Mutating a minibinder against a gamma-glutamylcyclotransferase family protein

The binder covers a surface of aromatic and aliphatic side chains, an exposed strand edge and several acidic residues. This surface belongs to the target, a gamma-glutamylcyclotransferase family protein from an unclassified Microbacterium. All structures and binding changes here come from a model's predictions of the interface, not from measurements.

Target sequence: MAEDATELLFVYGLLTRTDLQLDTFGRRIETTPDVLPGYRLGYAEFDMPLVAGLTGMRRHPVAHETDDPLDKLVGDVLELTLAELDAADEYAAPGYRRIRATLESGVDAWVFVPLTPPAVGD

Starting binder, 70 residues: MKTLLEVAEEVAEEFKEQPGFKEVIIKKKKDRYFLLTYFDNGLYNGLAVYKSKKTKKIKAPFLFFFVKSQ

Predicted complex (target, then binder):
């Protein structure tokens, strides 16, 4: 009995871009809109000309973890193979880890959050 | 022509100039550099600097800015 695992990854910006999907996965990934509760979307503006030139972005989405289930972060779900999920980890590592979350649609998906910050003083 | 490390270092300098900047750590893994940037207010960014094999361009996609609510 052989089964393909289909992994769901929730994103709210970056990996919805075709150029980054091609670099990361080698193919375009169909996206499905969904919502992550407990987070609120904000934006940051930085005076970073090199970063703006490299990313093509001047305003950057910021996920605010609020722990209020009435707060909602609108994003997209990518349907990935296990190998593709590993490739997404390569983009996120070493700074992020994956957690499981239940989206507003009722599906469970992976979400990248920061790796636990280093303890002060270590 | 700038190297990936030179680009990563220049990106780090831009982060250092931002209000609330606390620390940036540059880590090399395989063929890319990662910048882990921390701010006093809990804002965090992880960014990868790499060269696309397809386009040959240096890219620095932002993964996420993240803030824990207080």
């Amino acid at each position: 009995m052989a089964e393909d695992a289909t992994e769901l990854l929730f994103v709210y910006g970056l990996l919805t871009r075709t150029d980054l999907q091609l670099d990361t996965f080698g193919r375009r990934i169909e996206t499905t809109p969904d919502v992550l509760p407990g987070y609120r979307l904000g934006y940051a503006e930085f005076d970073m000309p090199l970063v703006a030139g490299l990313t093509g972005m001047r305003r950057h989405p910021v996920a605010h973890e609020t722990d209020d289930p009435l707060d909602k972060l609108v994003g997209d779900v990518l349907e990935l193979t296990l190998a593709e999920l590993d490739a997404a980890d390569e983009y996120a590592a070493p700074g992020y880890r994956r957690i499981r979350a239940t989206l507003e649609s009722g599906v469970d998906a992976w979400v990248f959050v920061p790796l636990t910050p280093p303890a002060v003083g270590d | 022509m700038k190297t990936l490390l030179e680009v990563a270092e220049e990106v780090a300098e831009e982060f250092k100039e931002q209000p609330g900047f606390k620390e940036v750590i540059i880590k090399k893994k395989k063929d890319r550099y990662f910048l882990l940037t921390y701010f006093d207010n809990g804002l965090y960014n992880g960014l990868a600097v790499y060269k696309s094999k397809k386009t040959k361009k240096i890219k620095a996609p932002f993964l996420f800015f993240f803030v824990k609510s207080q």

Each variant is made from the template, the best design so far, and compared with it. Mutations are always in the binder.

Variant 1. Q: What does F65Y, in the binder's fifth strand, do? A: It is computed to be neutral. Phe65 lies against target Phe46, His60 and Val62 and makes backbone hydrogen bonds to Tyr12 and Ala63. Tyr65 instead touches target Pro114 and hydrogen-bonds to Tyr39 and Glu65, apparently an even trade. The template stays.

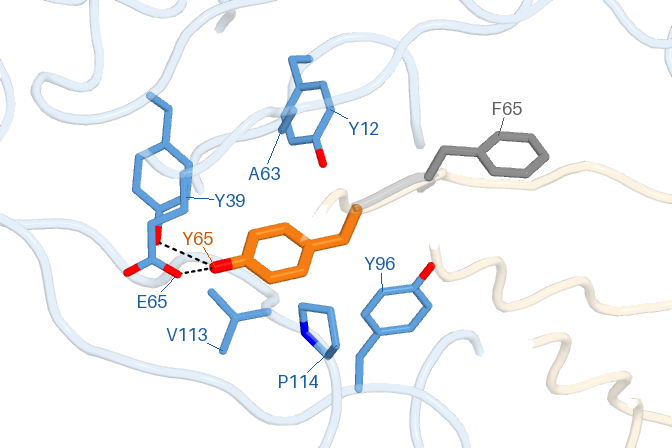
F65Y, with the old side chain gray, the new one orange, and target residues including Tyr39, Glu65 and Pro114 blue. These views use one predicted model apiece and draw its polar contacts as dashes; the text counts only contacts that most of the models share.

Variant 2. Q: How does the loop mutation L63V fare? A: Predicted binding is about the same, and leucine stays. The shorter valine still meets target Ala92 and Tyr96 but no longer reaches Leu14 or Tyr91, suggesting that the extra reach adds little.

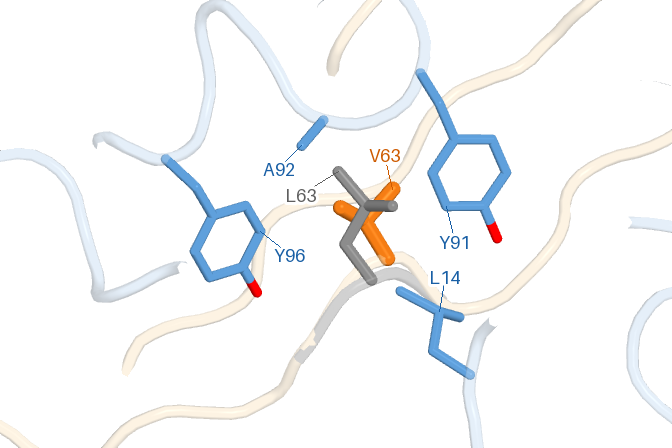
L63V among target Leu14, Tyr91, Ala92 and Tyr96.

Variant 3. Q: What about N45L and P61L, in the third and fourth strands? A: The pair is computed to be neutral and is not kept. Leu45 finds target Phe46, while Leu61 retains proline's contact with target Leu20 but loses Tyr91. Hydrogen bonds to target Gly95 and Tyr96 disappear elsewhere, perhaps offsetting the gains.

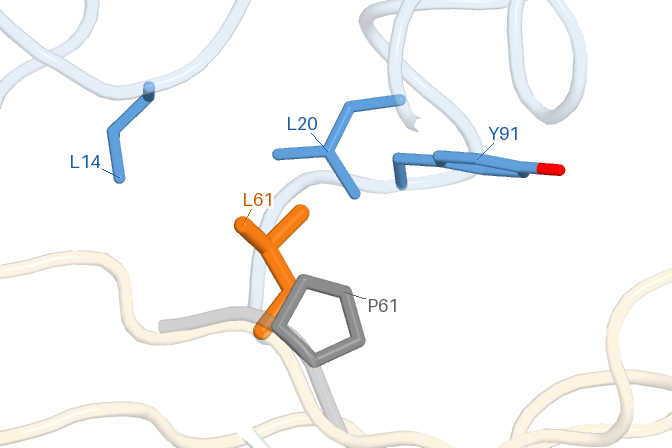
P61L beside target Leu14, Leu20 and Tyr91.

Variant 4. Q: What follows from K29R, Y44F and V67E, on three separate strands? A: The computed effect is negligible, so the template stands. Arg29 reaches target Pro94. Phe44 preserves the ring's packing but lacks the hydroxyl that bonded to target Gly95. Glu67 keeps its backbone pairing and exchanges target Val62 for a hydrogen bond to His64.

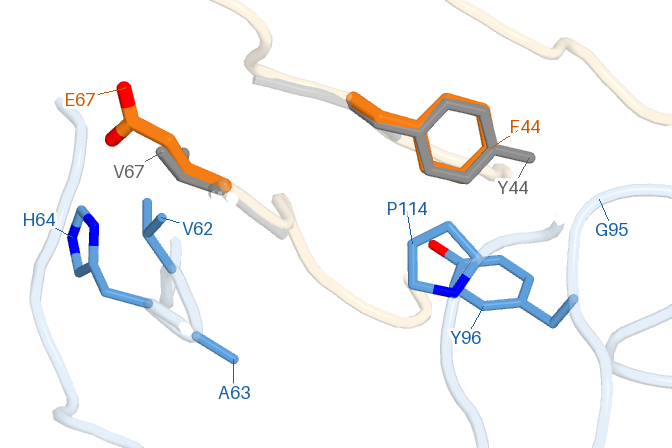
V67E and Y44F with target Val62, His64, Gly95 and Tyr96.

Variant 5. Q: And K29R with F65Y and the second-strand mutation R32K? A: This set is computed to be neutral and is left behind. Arg29 again meets target Pro94, and Lys32, like the arginine, only grazes the target. Tyr65 now stays in phenylalanine's place against target Phe46, His60 and Val62, so this ring seems to have two possible sites.

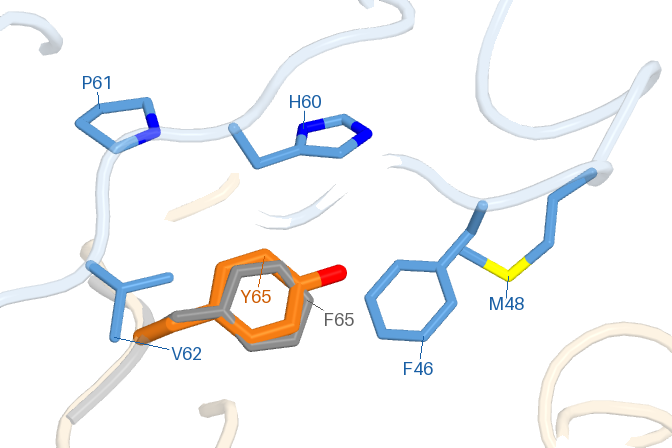
F65Y near target Phe46, His60 and Val62.

Variant 6. Q: What happens when the loop mutations Q18V and K30N accompany F65Y? A: The combination is computed to be unfavorable and is dropped. Val18 cannot make glutamine's hydrogen bond to the backbone of target Asp47, and Asn30 gives up the salt bridge to target Glu90. Tyr65 sits by target Tyr39. Since F65Y alone is neutral, the lost polar links are plausible causes.

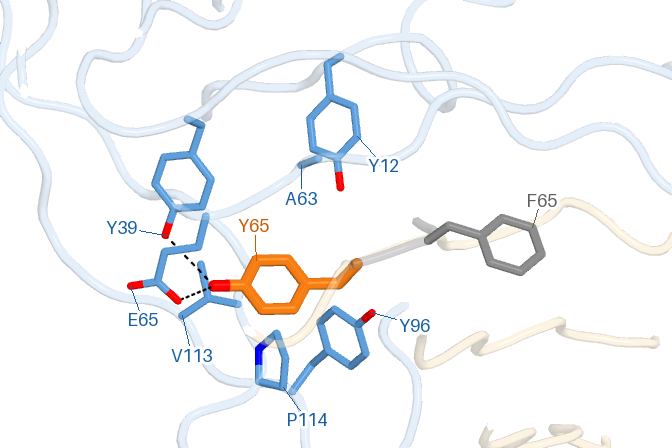
F65Y with target Tyr39, Ala63, Glu65 and Pro114.

Variant 7. Q: How do F34Y, L36F and S52R, in the second and third strands, compare? A: Together they are computed to be unfavorable. Tyr34 adds a hydrogen bond to the backbone of target Glu90, Phe36 covers target Pro94 and Gly95 as leucine did, and Arg52 turns a hydrogen bond to target Asp23 into a salt bridge. These contacts do not explain the decline, though packing lost elsewhere on target Gly95 and Tyr91 might. None is kept.

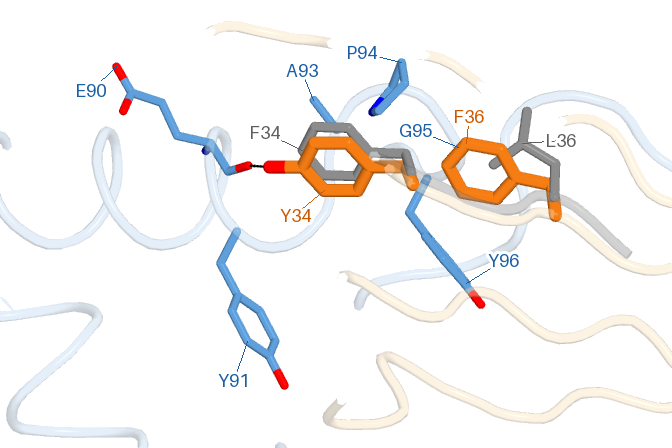
F34Y and L36F beside target Glu90, Pro94 and Gly95.

Variant 8. Q: What is the effect of L43Y in the third strand? A: It is computed to be unfavorable, and leucine remains. Leu43 rests on target Phe46 and Val62, whereas tyrosine merely brushes Val62. The long, flat ring probably fits this hydrophobic patch less well.

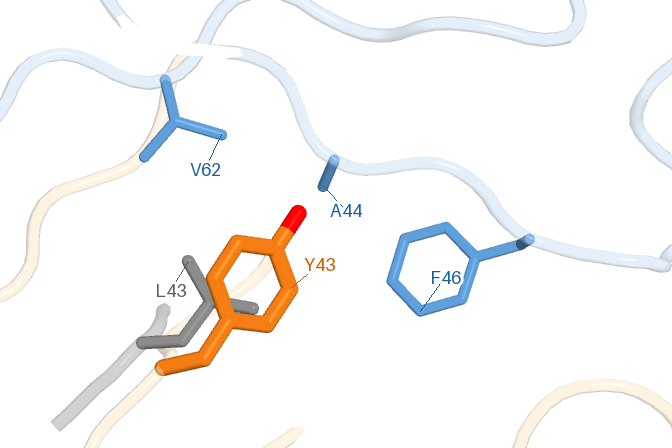
L43Y near target Ala44, Phe46 and Val62.

Variant 9. Q: What comes of K59Y in the fourth strand? A: Predicted binding hardly moves, and the template is unchanged. Tyrosine forfeits lysine's salt bridges to target Asp19 and Asp23. They may be worth little, as is common where water competes for charges, or new packing by binder Phe64 and Phe66 may compensate.

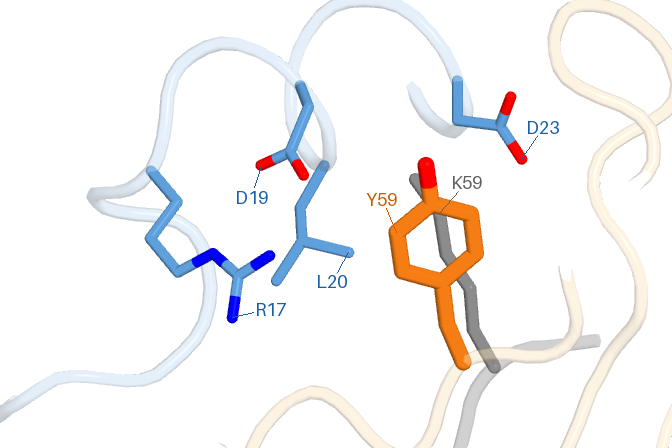
K59Y with target Arg17, Asp19 and Asp23.

Variant 10. Q: How about V67I in the fifth strand? A: The mutation is computed to be neutral and is not adopted. Isoleucine adds target His64 to valine's contact with Val62. The backbone bonds to target Ala63 and Glu65 persist and may matter more than the side chain.

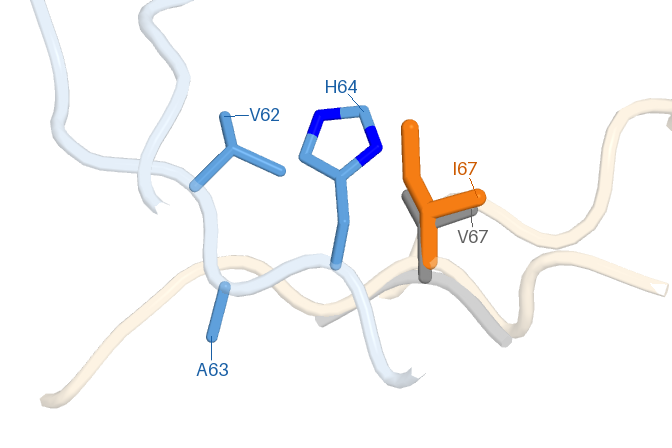
V67I alongside target Val62, Ala63 and His64.

Variant 11. Q: What does P61D do in the fourth strand? A: It is computed to make little difference, so proline stays. Aspartate abandons target Leu20 and Tyr91, and binder Tyr50 and Ser52 lose their hydrogen bonds to target Asp23. A new backbone bond between binder Ala60 and target Leu54 may partly balance these losses.

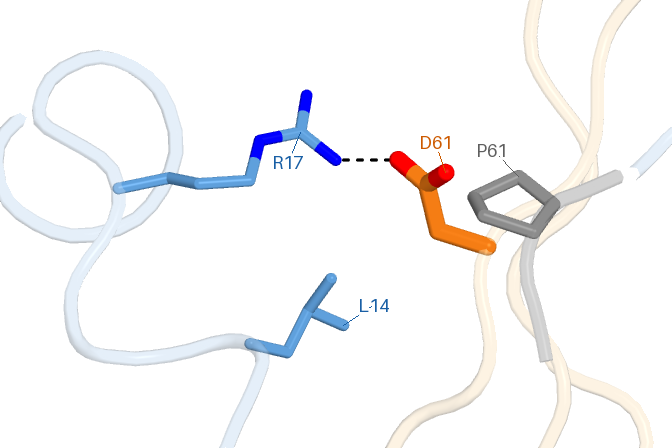
P61D near target Leu14 and Arg17, with the old binder laid onto the new pose.

Variant 12. Q: What results from P61L, its neighbor F62M, and V67E? A: The trio is computed to be favorable and becomes the template. Leu61 extends proline's contacts with target Leu20 and Tyr91 to Leu14 and Leu15, plausibly filling a hydrophobic hollow. Met62 keeps phenylalanine's partners, target Val51, Thr55 and His60, while Glu67 leaves its backbone pairing for target Pro117. No single mutation can be credited, and both P61L and V67E also occur in neutral variants.

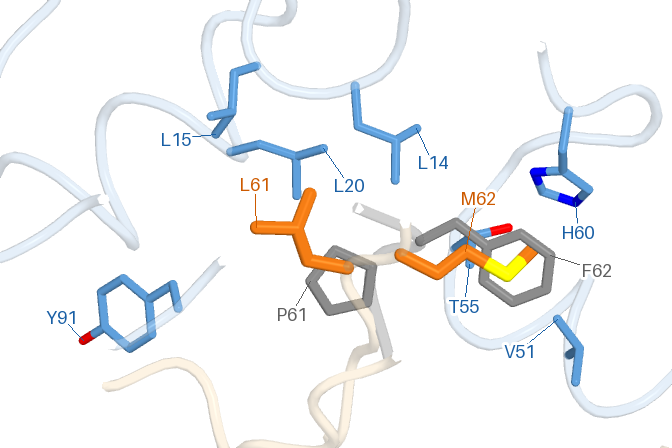
F62M and P61L among target Leu14, Leu15, Leu20, Val51 and Tyr91.

Variant 13. Q: How does the template respond to E9K, in the helix, with Y44F? A: The response is computed to be favorable, and both carry forward. Position 9 has no stable target contact before or after, and Phe44 touches target Gly95, Tyr96 and Pro114 just as tyrosine did, so the contacts offer little explanation. Lysine might suit the target's overall negative charge, or shedding a hydroxyl that no longer bonds to the target might help.

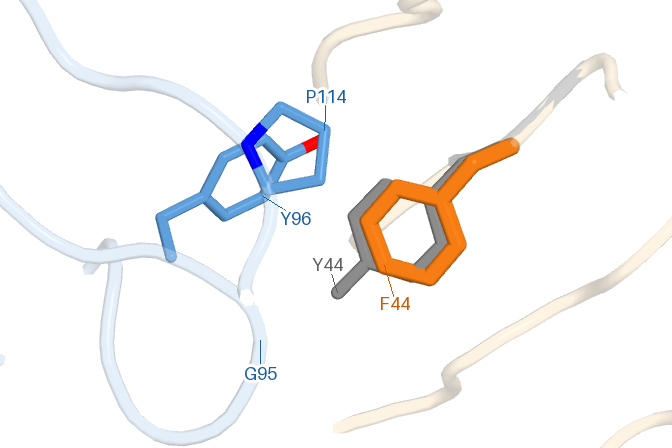
Y44F against target Gly95, Tyr96 and Pro114.

Variant 14. Q: What do the strand mutations F34I, F44Y and M62Q do together? A: They are computed to be strongly unfavorable and are discarded. Ile34 loses the ring's packing on target Tyr91, Ala93 and Pro94, and Tyr44 slips off target Gly95 and Tyr96. Polar Gln62 leaves target Val51, Thr55 and His60 for Met57 and the backbone of Pro61. Disturbing three packing sites at once probably accounts for the large drop.

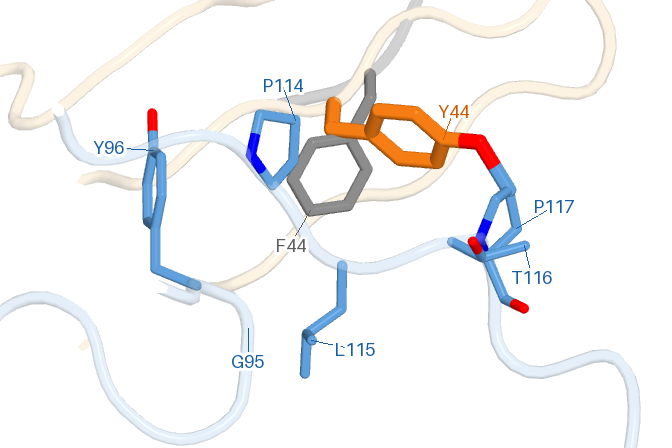
F44Y with target Gly95, Tyr96, Pro114 and Pro117.

Variant 15. Q: What about Y50V in the third strand? A: This change is computed to be unfavorable, so tyrosine stays. Tyr50 hydrogen-bonds to target Asp23 and leans on Tyr91. Valine makes no lasting target contact, and the binder shifts position, suggesting that tyrosine's reach and hydroxyl help seat it.

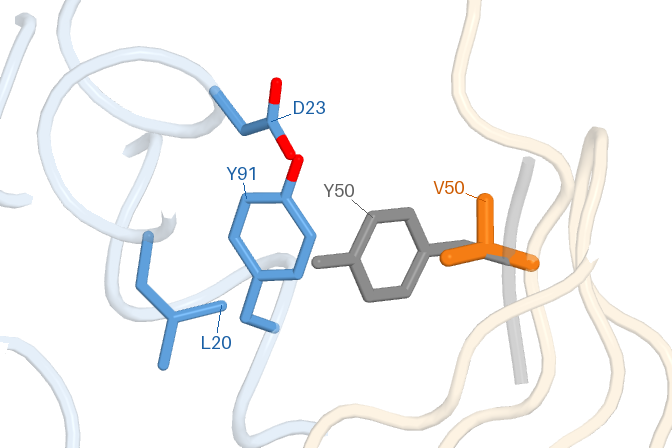
Y50V near target Leu20, Asp23 and Tyr91.

Variant 16. Q: What happens with G42N, in a loop, plus F65Y and E67D? A: The set is computed to be favorable and gives the next template. Position 42 still lacks a stable target contact. The ring at 65 moves from around target Tyr39 and Pro114 to Phe46, His60 and Val62, hydrogen-bonding to His60, while its backbone pairs with Pro61 and Ala63. Glu67 sat near the like charge of target Glu65, whereas Asp67 bonds to target His64 and pairs with the backbone of Ala63 and Glu65. Renewed strand pairing is a likely reason, though no mutation is isolated.

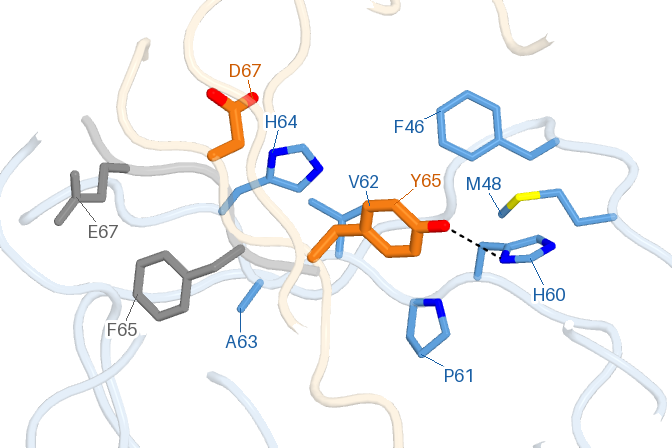
F65Y and E67D along target Phe46, His60, Val62, Ala63 and His64.

Variant 17. Q: How does R32K fare alone in the second strand? A: It is computed to be favorable and is kept. Arg32 forms a salt bridge with target Glu90 and both hydrogen-bonds to and touches Tyr91, while lysine retains only the packing. The contacts do not explain the gain.

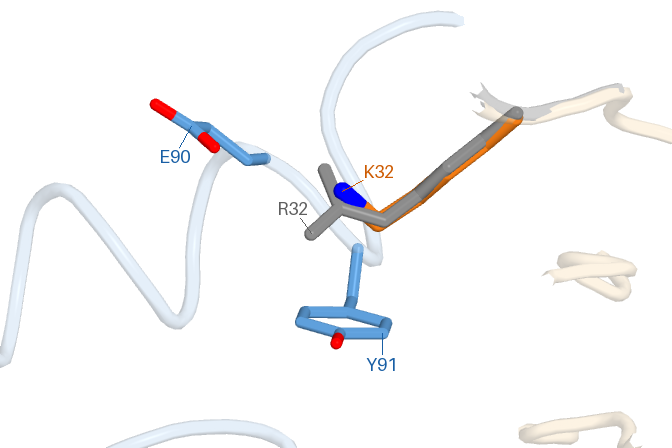
R32K beside target Glu90 and Tyr91.

Variant 17 is the best design overall. It carries E9K, R32K, G42N, Y44F, P61L, F62M, F65Y and V67D, and its confidently predicted interface is computed to be far more favorable than the starting one.

Final binder: MKTLLEVAKEVAEEFKEQPGFKEVIIKKKKDKYFLLTYFDNNLFNGLAVYKSKKTKKIKALMLFYFDKSQ

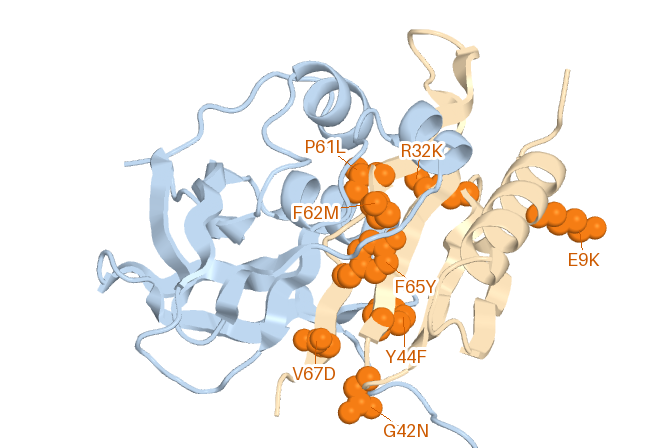
The final complex, with the target pale blue, the binder pale orange and side chains that differ from the start as orange spheres.

Against this target, the predictions favor a binder that pairs its backbone, around positions 65 and 67, with the target strand from Pro61 to Glu65 and surrounds that pairing with hydrophobic packing. They favor leucine at binder position 43 against target Val62, and tyrosine at 50 to reach target Asp23 and Tyr91. Lysine is preferred to arginine at binder position 32 in the final setting, for unclear reasons. Support for phenylalanine at 34 and 44, leucine at 61, methionine at 62, tyrosine at 65 and aspartate at 67 comes only from combinations, as does the case for keeping binder Gln18 and Lys30.

The predictions argue against tyrosine at 43, valine at 50, enlarging 34, 36 and 52 together, and combining a smaller residue at 34 with more polar ones at 44 and 62. Salt bridges alone are a poor guide, since those at binder positions 59 and 32 can each be lost with no computed penalty.